# Side-chain swaps in a nanobody against actinodefensin-associated protein B

The target is actinodefensin-associated protein B from Actinomycetes.

Target sequence: MSTVKLAPQVTLTRLTYGGAVLMNGVNLAIAECDEAQTVAIDELLAGGVLEGQLAQVLIAAGWVVMSDAG

Starting nanobody, numbered sequentially along its chain: ELQLVESGGGLVQAGGSLTVSCAASGFALSDFYTGWSRQAPGKERELVAMITPNSHEWYADTVEGRFTISRDNAKNTLYLQMNSLKPEDTAMYYCVAVKAHRVQSGRRQIWYWGQGTQVTVSG

Predicted complex (target, then binder):
């Protein structure tokens, strides 16, 4: 069974007024997430189904990876 | 014209402290994600600290607890306080700035870099 996790060296930082920031210190990438996107990411990382355009963007840009260990 | 100018680098003994500064012109630091990247000879660049427009701080695991980033908006200057320095902290330290895009955009970000200031930790 595959699950989704943040890619190595990627962090998700919650913002005081809502939303979050994804940061990758290796490839020097930063992306802003609104509140709805942040909730969707949290659900995805908690074992949710990996589908939809947000999931495609997260994989393609290297923010998340599939984990076979579950 | 957007410019970032670092200063404050130097030679310091292991266990010592040093503050590097970055003076920005042509833009307000508070409108950008700003921070510090470092590169030692023969190694890849490493992002070590960032501060967001809303003043949230981020640190790489390798420096957390030892380094502190801060921003003085009135002086448009970014600082990195480095404590408990180790020889492996030896690197050229670059001030960086970037406008973040929304996660769905997928566009490449433009990162602005200074010329760098050398920090050398002996011992």
């Amino acid at each position: 069974m595959s699950t989704v996790k943040l890619a190595p060296q990627v962090t998700l930082t919650r913002l005081t007024y809502g939303g979050a920031v994804l940061m990758n210190g290796v490839n020097l990438a930063i992306a802003e997430c609104d509140e709805a996107q942040t909730v969707a990411i949290d659900e995805l990382l908690a074992g949710g189904v990996l589908e939809g355009q947000l999931a495609q963007v997260l994989i393609a840009a290297g923010w998340v990876v599939m984990s076979d260990a579950g | 014209e957007l410019q970032l100018v670092e200063s404050g680098g130097g030679l310091v003994q292991a266990g010592g402290s040093l503050t590097v500064s970055c003076a920005a012109s042509g833009f307000a630091l508070s409108d950008f994600y700003t921070g510090w990247s470092r590169q030692a000879p023969g190694k890849e660049r490493e992002l070590v600290a960032m501060i967001t427009p809303n003043s949230h701080e981020w640190y790489a695991d390798t420096v957390e607890g030892r380094f502190t980033i801060s921003r003085d908006n009135a002086k448009n200057t970014l600082y990195l306080q480095m404590n408990s320095l180790k020889p492996e902290d030896t690197a050229m330290y670059y001030c960086v700035a970037v406008k973040a895009h929304r996660v769905q955009s997928g566009r490449r970000q433009i990162w602005y870099w200074g010329q760098g200031t050398q920090v050398t930790v002996s011992g």

Every structure and binding effect described here is computed rather than measured.

## 1. Y33E and R102K

What happens if the nanobody takes Y33E in CDR1 together with R102K in CDR3?

Result: Predicted binding is reduced. In the starting design, Y33 lies against target V21, I30 and E32 and hydrogen-bonds to E32, while R102 forms a salt bridge with target D34. The variant cannot be placed reliably on the target. Glutamate may repel E32, but either swap could contribute, and neither is kept.

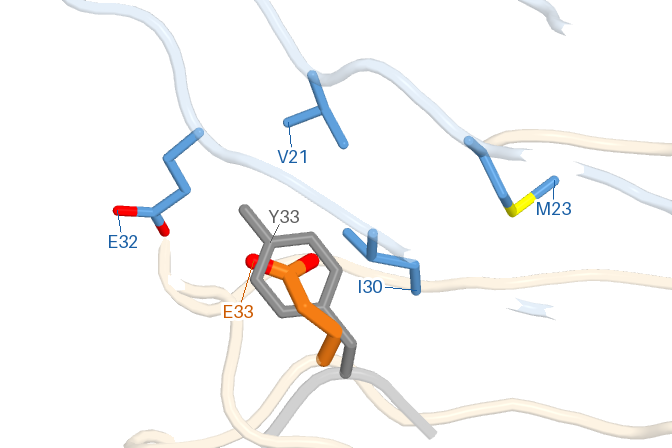
Y33E beside target V21, M23, I30 and E32, with the old side chain gray, the new one orange and target residues blue. These views use one predicted model apiece and draw its polar contacts as dashes; a bond that most other predictions lack is treated as absent in the text.

## 2. Y33D

How does the starting design respond to Y33D alone?

Result: Predicted binding falls, and no dependable binding geometry emerges. Aspartate probably leaves the hydrophobic target residues V21 and I30 uncovered, while offering E32 a like charge in place of a hydrogen-bond donor.

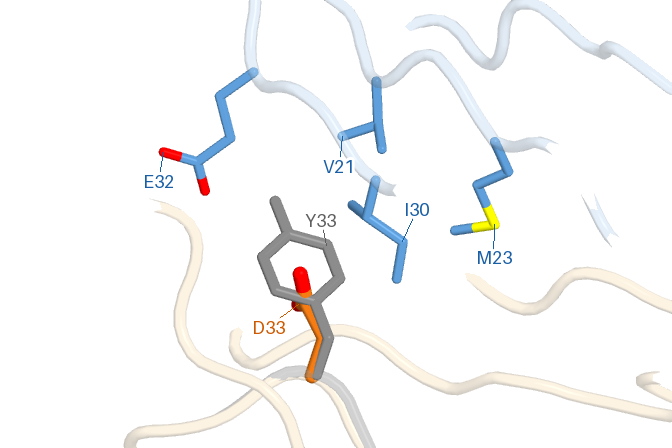
Y33D laid onto the earlier design's pose, near target V21, M23, I30 and E32.

## 3. V103G

What follows from V103G, which removes a CDR3 side chain?

Result: The swap reduces predicted binding. V103 rests against target A31 and C33, and its backbone hydrogen-bonds to that of target E32. The variant's placement is uncertain. Glycine could still make the backbone bond, but it offers no side-chain packing and may loosen the loop.

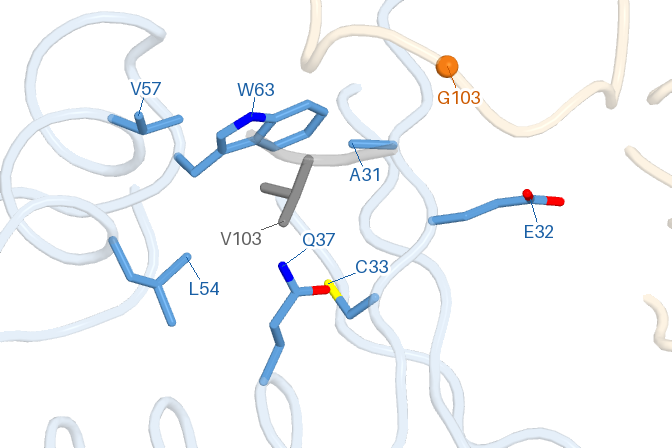
V103G laid onto the earlier design's pose, near target A31, E32, C33 and L54.

## 4. V103S

And what if that position becomes small and polar, with V103S?

Result: Predicted binding is again reduced, with no trustworthy model of the complex. Serine is less flexible than glycine, so the two outcomes together suggest that valine's nonpolar bulk against target A31 and C33 matters.

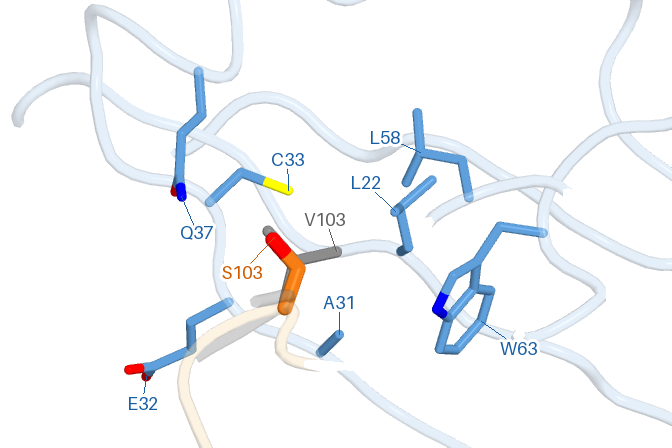
V103S among target L22, A31, E32, C33 and Q37.

## 5. R102F and Q109L

How do two hydrophobic swaps in CDR3, R102F and Q109L, fare?

Result: Together they reduce predicted binding. Phenylalanine cannot reproduce the salt bridge to target D34. Q109 touches target I30 and hydrogen-bonds to its backbone, a bond that leucine's side chain cannot make. Either loss could matter, but the variant's own contacts are too uncertain to read.

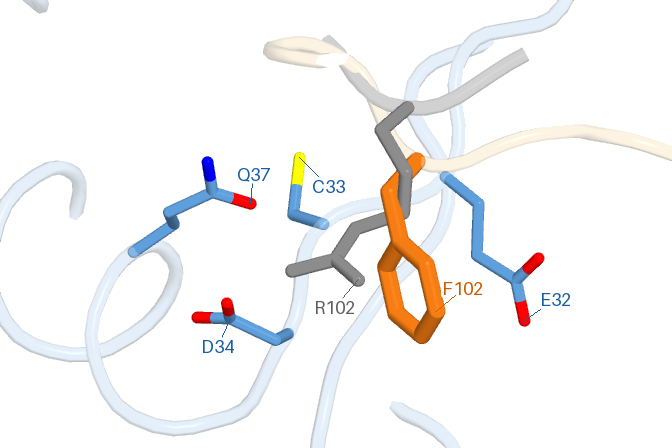
R102F near target E32, C33, D34 and Q37.

## 6. Q104S

What does shortening a polar CDR3 side chain through Q104S do?

Result: Predicted binding is essentially unchanged. The hydrogen bond to target Q37 gives way to a light brush with Q37 and V57. Elsewhere, binder R45 gains contact with target L28, and binder R102 with target E32. The bond may be worth little, or these gains may offset it. The swap is not kept.

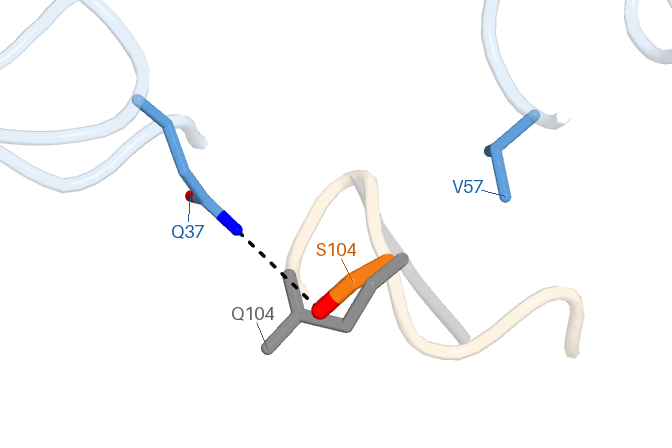
Q104S beside target Q37 and V57.

## 7. A100M

What about a longer nonpolar side chain in CDR3, with A100M?

Result: This variant has reduced predicted binding. A100 sits against target I30 and E32, whereas the methionine version finds no convincing fit. A space that suits a methyl group may be too tight for a long side chain.

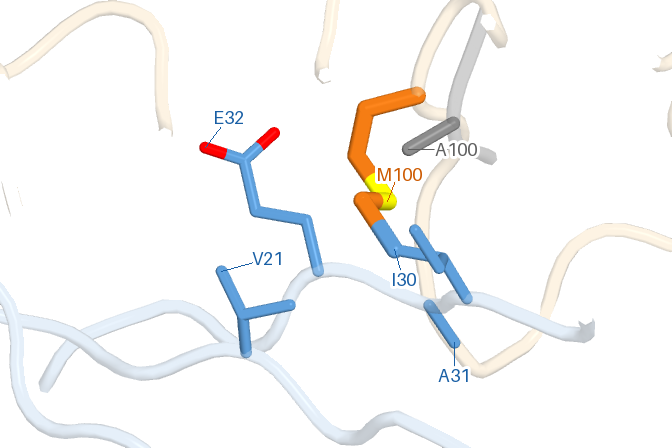
A100M near target V21, I30, A31 and E32.

## 8. H101V

One residue along, what is the effect of H101V?

Result: Predicted binding improves. H101 makes a backbone-to-backbone hydrogen bond with target E32; V101 keeps it and adds one with target I30. Binder V98, Q104 and Q109 gain contact with target I30, L54 and A29, respectively, while binder W111 leaves I30.

Valine branches close to the backbone and favors an extended conformation, so it plausibly helps CDR3 pair with the target's strand. This variant becomes the best design so far.

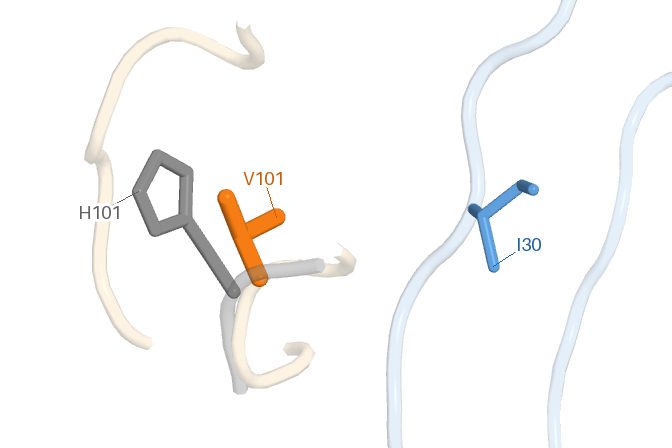
H101V beside target I30.

## 9. Y33V and M50L

With V101 in place, what comes of Y33V plus M50L in CDR2?

Result: Predicted binding drops sharply, and the complex cannot be modelled with confidence. Before the swaps, Y33 covers target V21, I30 and E32, and M50 meets target M23 and I30. Valine lacks tyrosine's reach and hydroxyl, and leucine is less pliable than methionine. Both new residues are hydrophobic, which suggests that this property alone is insufficient here.

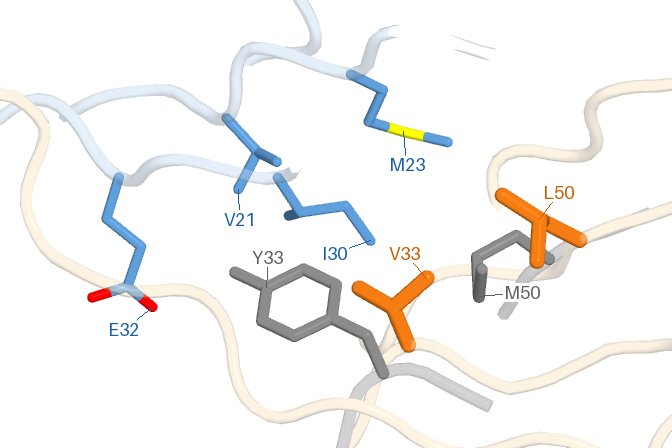
Y33V and M50L near target V21, M23, I30 and E32.

## 10. Y33F and R102S

Suppose Y33F removes just the hydroxyl, while R102S shortens a CDR3 side chain. What then?

Result: Predicted binding is reduced. F33 still covers target V21, I30 and E32 but makes no hydrogen bond to E32. R102 by now only grazes target E32, and S102 grazes E32 and Q37. Binder V101 loses its backbone bond to target I30, although binder W111 regains contact there. The missing hydroxyl is a plausible cause, but R102S may share responsibility.

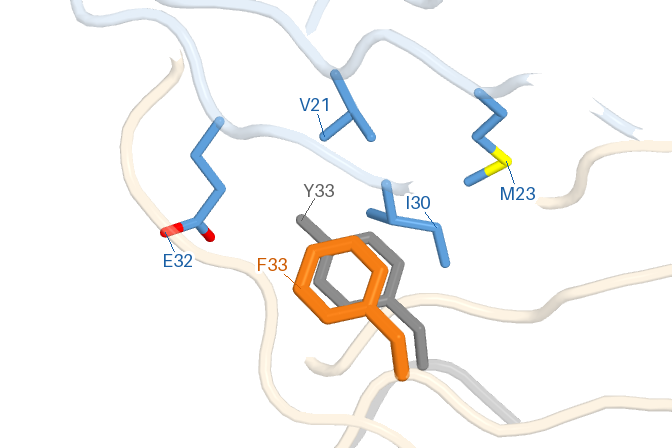
Y33F beside target V21, M23, I30 and E32.

## 11. Y33G and H56I

Where does pairing Y33G with the CDR2 swap H56I lead?

Result: The pair greatly reduces predicted binding and leaves the nanobody's position unresolved. H56 touches target L15 and hydrogen-bonds to both the backbone and side chain of target T16. Isoleucine has no polar side-chain atoms for that job, and glycine removes the Y33 ring entirely, so both patches probably suffer.

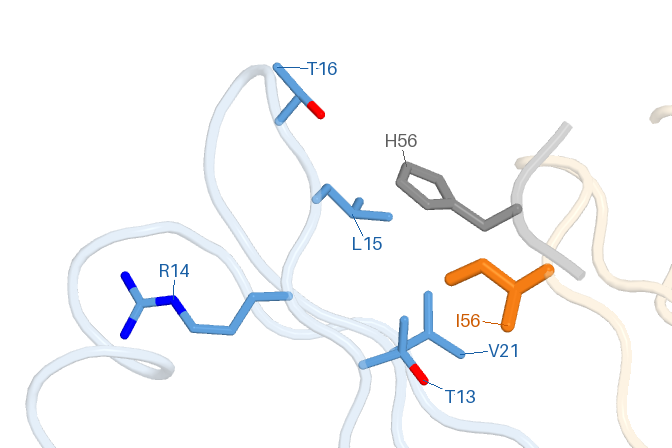
H56I near target T13, R14, L15, T16 and V21.

## 12. Q109S

How does the best design so far take Q109S?

Result: Predicted binding stays about the same. Serine preserves the hydrogen bond to the backbone of target I30 but gives up glutamine's packing against A29 and I30. Binder V101 gains contact with target A31, and binder Q104 loses target L54. The bond may matter more here than side-chain length. Q109 stays for the next variant.

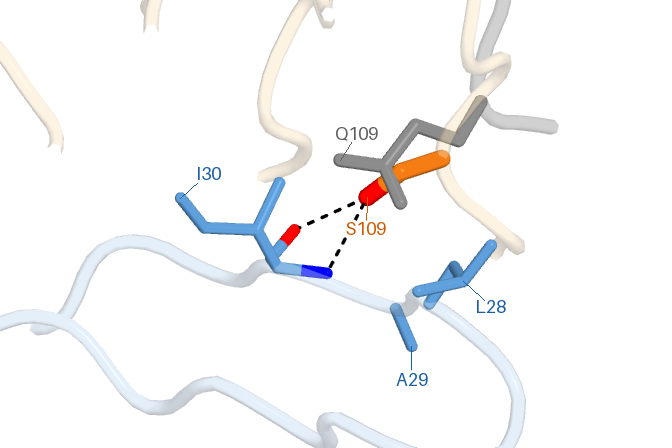
Q109S beside target L28, A29 and I30.

## 13. Q104F

What does an aromatic ring do when introduced by Q104F?

Result: It reduces predicted binding. Q104 hydrogen-bonds to target Q37 and lies against L54 and V57. F104 contacts all of these plus target Q53, without the bond. Meanwhile binder V98 loses target I30, and binder Q109 loses target A29. Since serine also gives up the bond at no clear cost, the likelier problem is bulk that shifts CDR3.

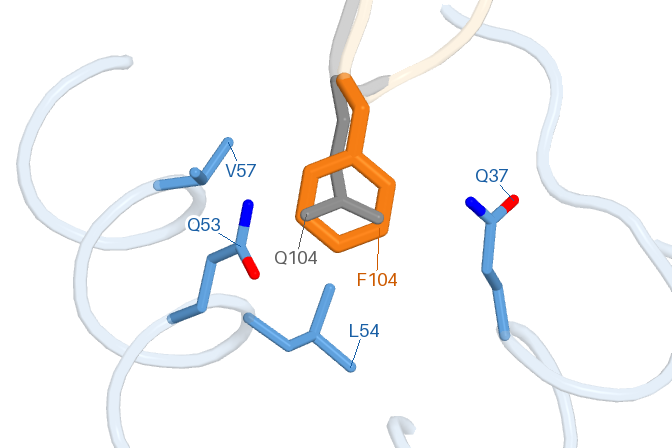
Q104F among target Q37, Q53, L54 and V57.

## 14. W111T

What happens when W111T trades a large CDR3 ring for a small polar side chain?

Result: Predicted binding is greatly improved. W111 leans on target L28 and hydrogen-bonds to its backbone, whereas T111 hardly reaches it. Binder Q109 picks up a bond to that backbone but stops packing against target I30, and binder V101 loses its bond to I30.

These contacts do not explain so large a gain, though tryptophan may have crowded the interface. The design with H101V and W111T is now the best so far.

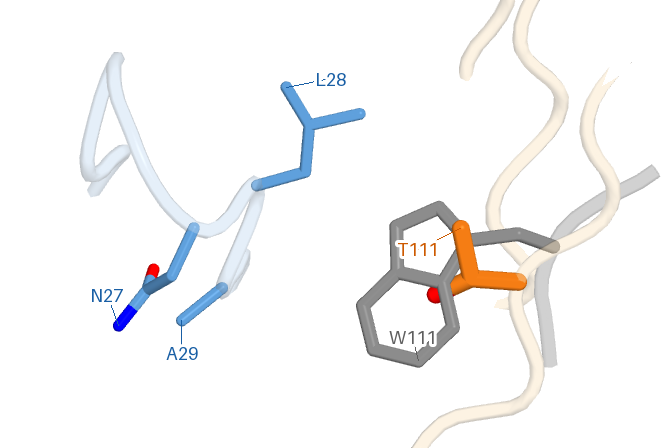
W111T near target N27, L28 and A29.

## 15. V98K

On this background, what does a positive charge in CDR3, from V98K, bring?

Result: There is a large reduction in predicted binding. Lysine keeps valine's contact with target I30, reaches target L28 and bonds to its backbone. Binder H56 also gains bonds to target T16, while binder Q109 loses its bond to L28 and its contact with target A29. Burying a charge between hydrophobic side chains may cost more than the added contacts repay.

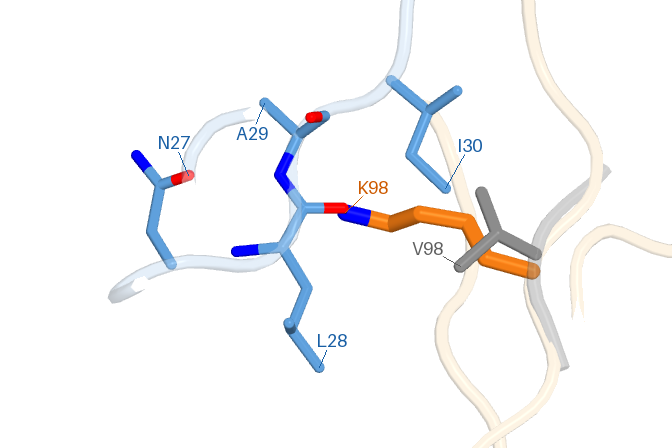
V98K beside target N27, L28, A29 and I30.

## 16. N54R and Q109S

What if N54R in CDR2 is combined with Q109S?

Result: The combination improves predicted binding. N54 has no consistent partner, but R54 lies against target Y17, and arginine's flat, charged end suits an aromatic ring. S109 keeps the bond to the backbone of target I30, giving up target L28 and A29. Binder T52 gains a hydrogen bond to Y17, and binder H56 and V101 gain bonds to the backbones of target T16 and I30, respectively. Binder Q104 loses target L54.

The neutral outcome of Q109S alone points toward N54R, although that comparison predates W111T. Both swaps join the best design so far.

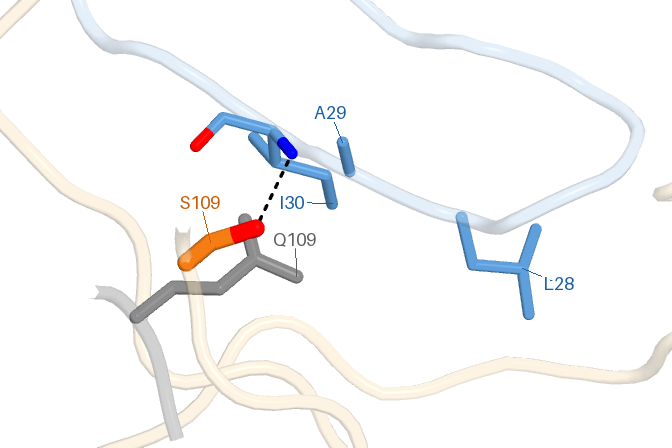
Q109S near target L28, A29 and I30.

## 17. M50E

How does an acidic side chain in CDR2, from M50E, fare?

Result: Predicted binding is strongly reduced. M50 rests on target I30, while E50 only skims M23 and I30. Binder T52 loses its bond to target Y17, and binder T111 loses one it has by now formed with the backbone of target L28. Binder L47 gains contact with target M23. Glutamate probably sheds water here without finding a polar partner in return.

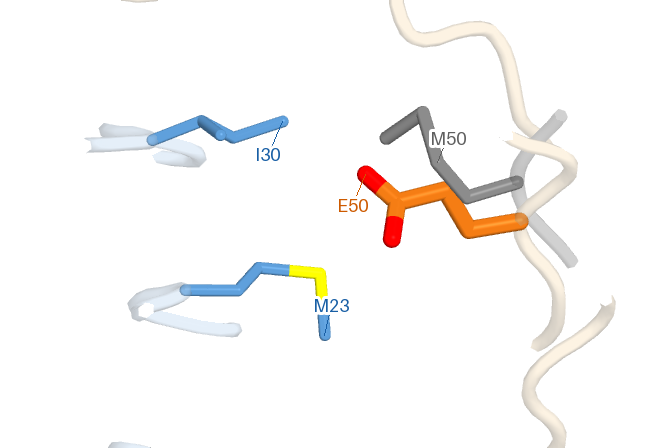
M50E beside target M23 and I30.

## 18. Y33W and R54V

What do a larger ring, Y33W, and a shorter side chain, R54V, do together?

Result: They reduce predicted binding by a wide margin. W33 still covers target V21 and I30 and bonds to E32, but no longer packs against E32. V54 loses target Y17. Binder L47 trades its contact and backbone bond with target G25 for contact with M23, and binder M50 leaves I30. The larger ring may shift the nanobody, but its effect cannot be separated from the loss of arginine.

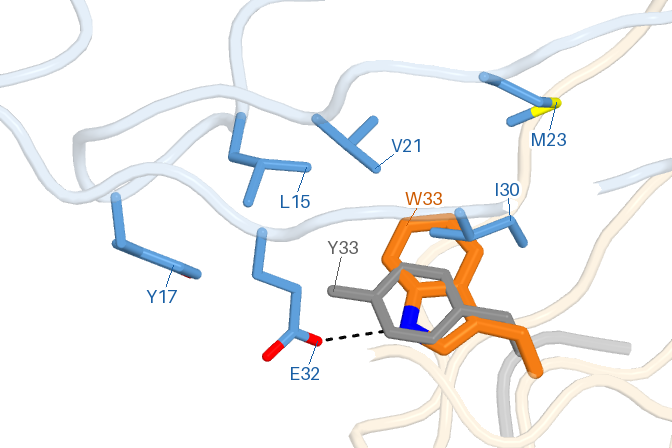
Y33W among target Y17, V21, M23, I30 and E32.

## 19. Y33D

How does Y33D behave when made in the best design so far?

Result: Predicted binding falls steeply, with no reliable arrangement of the two proteins. The gains elsewhere apparently cannot replace tyrosine's cover of target V21 and I30, or make up for an acid beside E32.

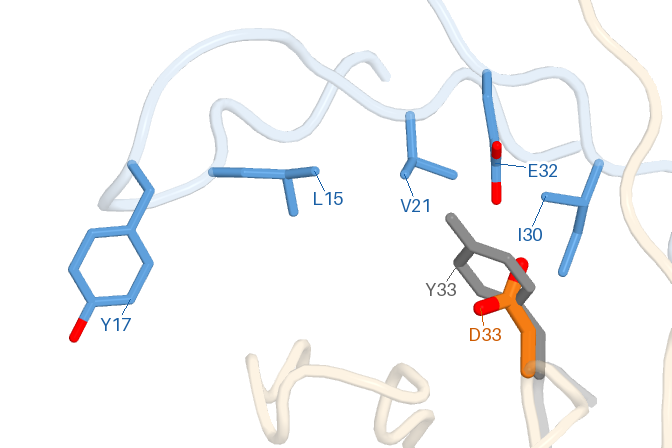
Y33D near target L15, Y17, V21, I30 and E32.

## What this target wants from a binder

The best design overall is variant 16, carrying N54R, H101V, Q109S and W111T. Its predicted binding is greatly improved over the start, and its interface is modelled with confidence.

Final sequence: ELQLVESGGGLVQAGGSLTVSCAASGFALSDFYTGWSRQAPGKERELVAMITPRSHEWYADTVEGRFTISRDNAKNTLYLQMNSLKPEDTAMYYCVAVKAVRVQSGRRSITYWGQGTQVTVSG

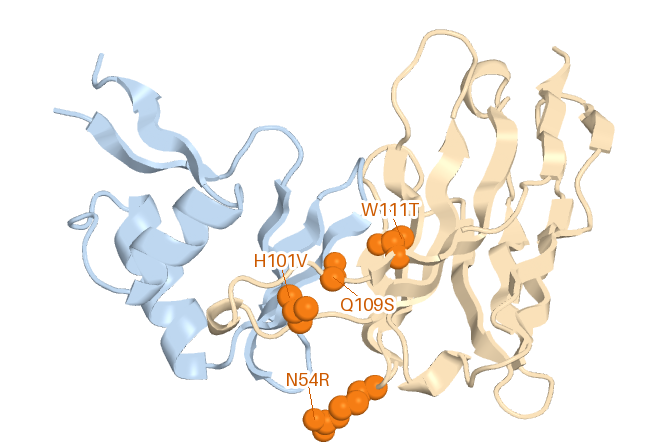
The whole final complex, with the target pale blue, the binder pale orange and side chains that differ from the start as orange spheres.

The predictions favor a CDR3 that follows the target strand from L28 to C33 and hydrogen-bonds to its backbone. On the binder, that means valines at 101 and 103, a small alanine at 100 and threonine rather than tryptophan at 111. Serine or glutamine serves at 109, where both bond to the target backbone, and at 104, near target Q37.

They also favor fitted, nonpolar cover for target V21, L28 and I30. Binder Y33 combines such cover with a hydrogen bond to target E32, and every variant that replaces it fares worse, though only aspartate is tested alone. Binder M50 and V98 meet I30, while framework residues L47 and W113 meet L28. In CDR2, the favored design sets R54 and T52 against target Y17, with H56 hydrogen-bonding to target T16.

The predictions argue against acids at binder positions 33 and 50, lysine at 98, bulky replacements at 100 and 104, and glycine or serine at 103. They favor side chains that suit the local shape and polarity over those that merely touch more of the target.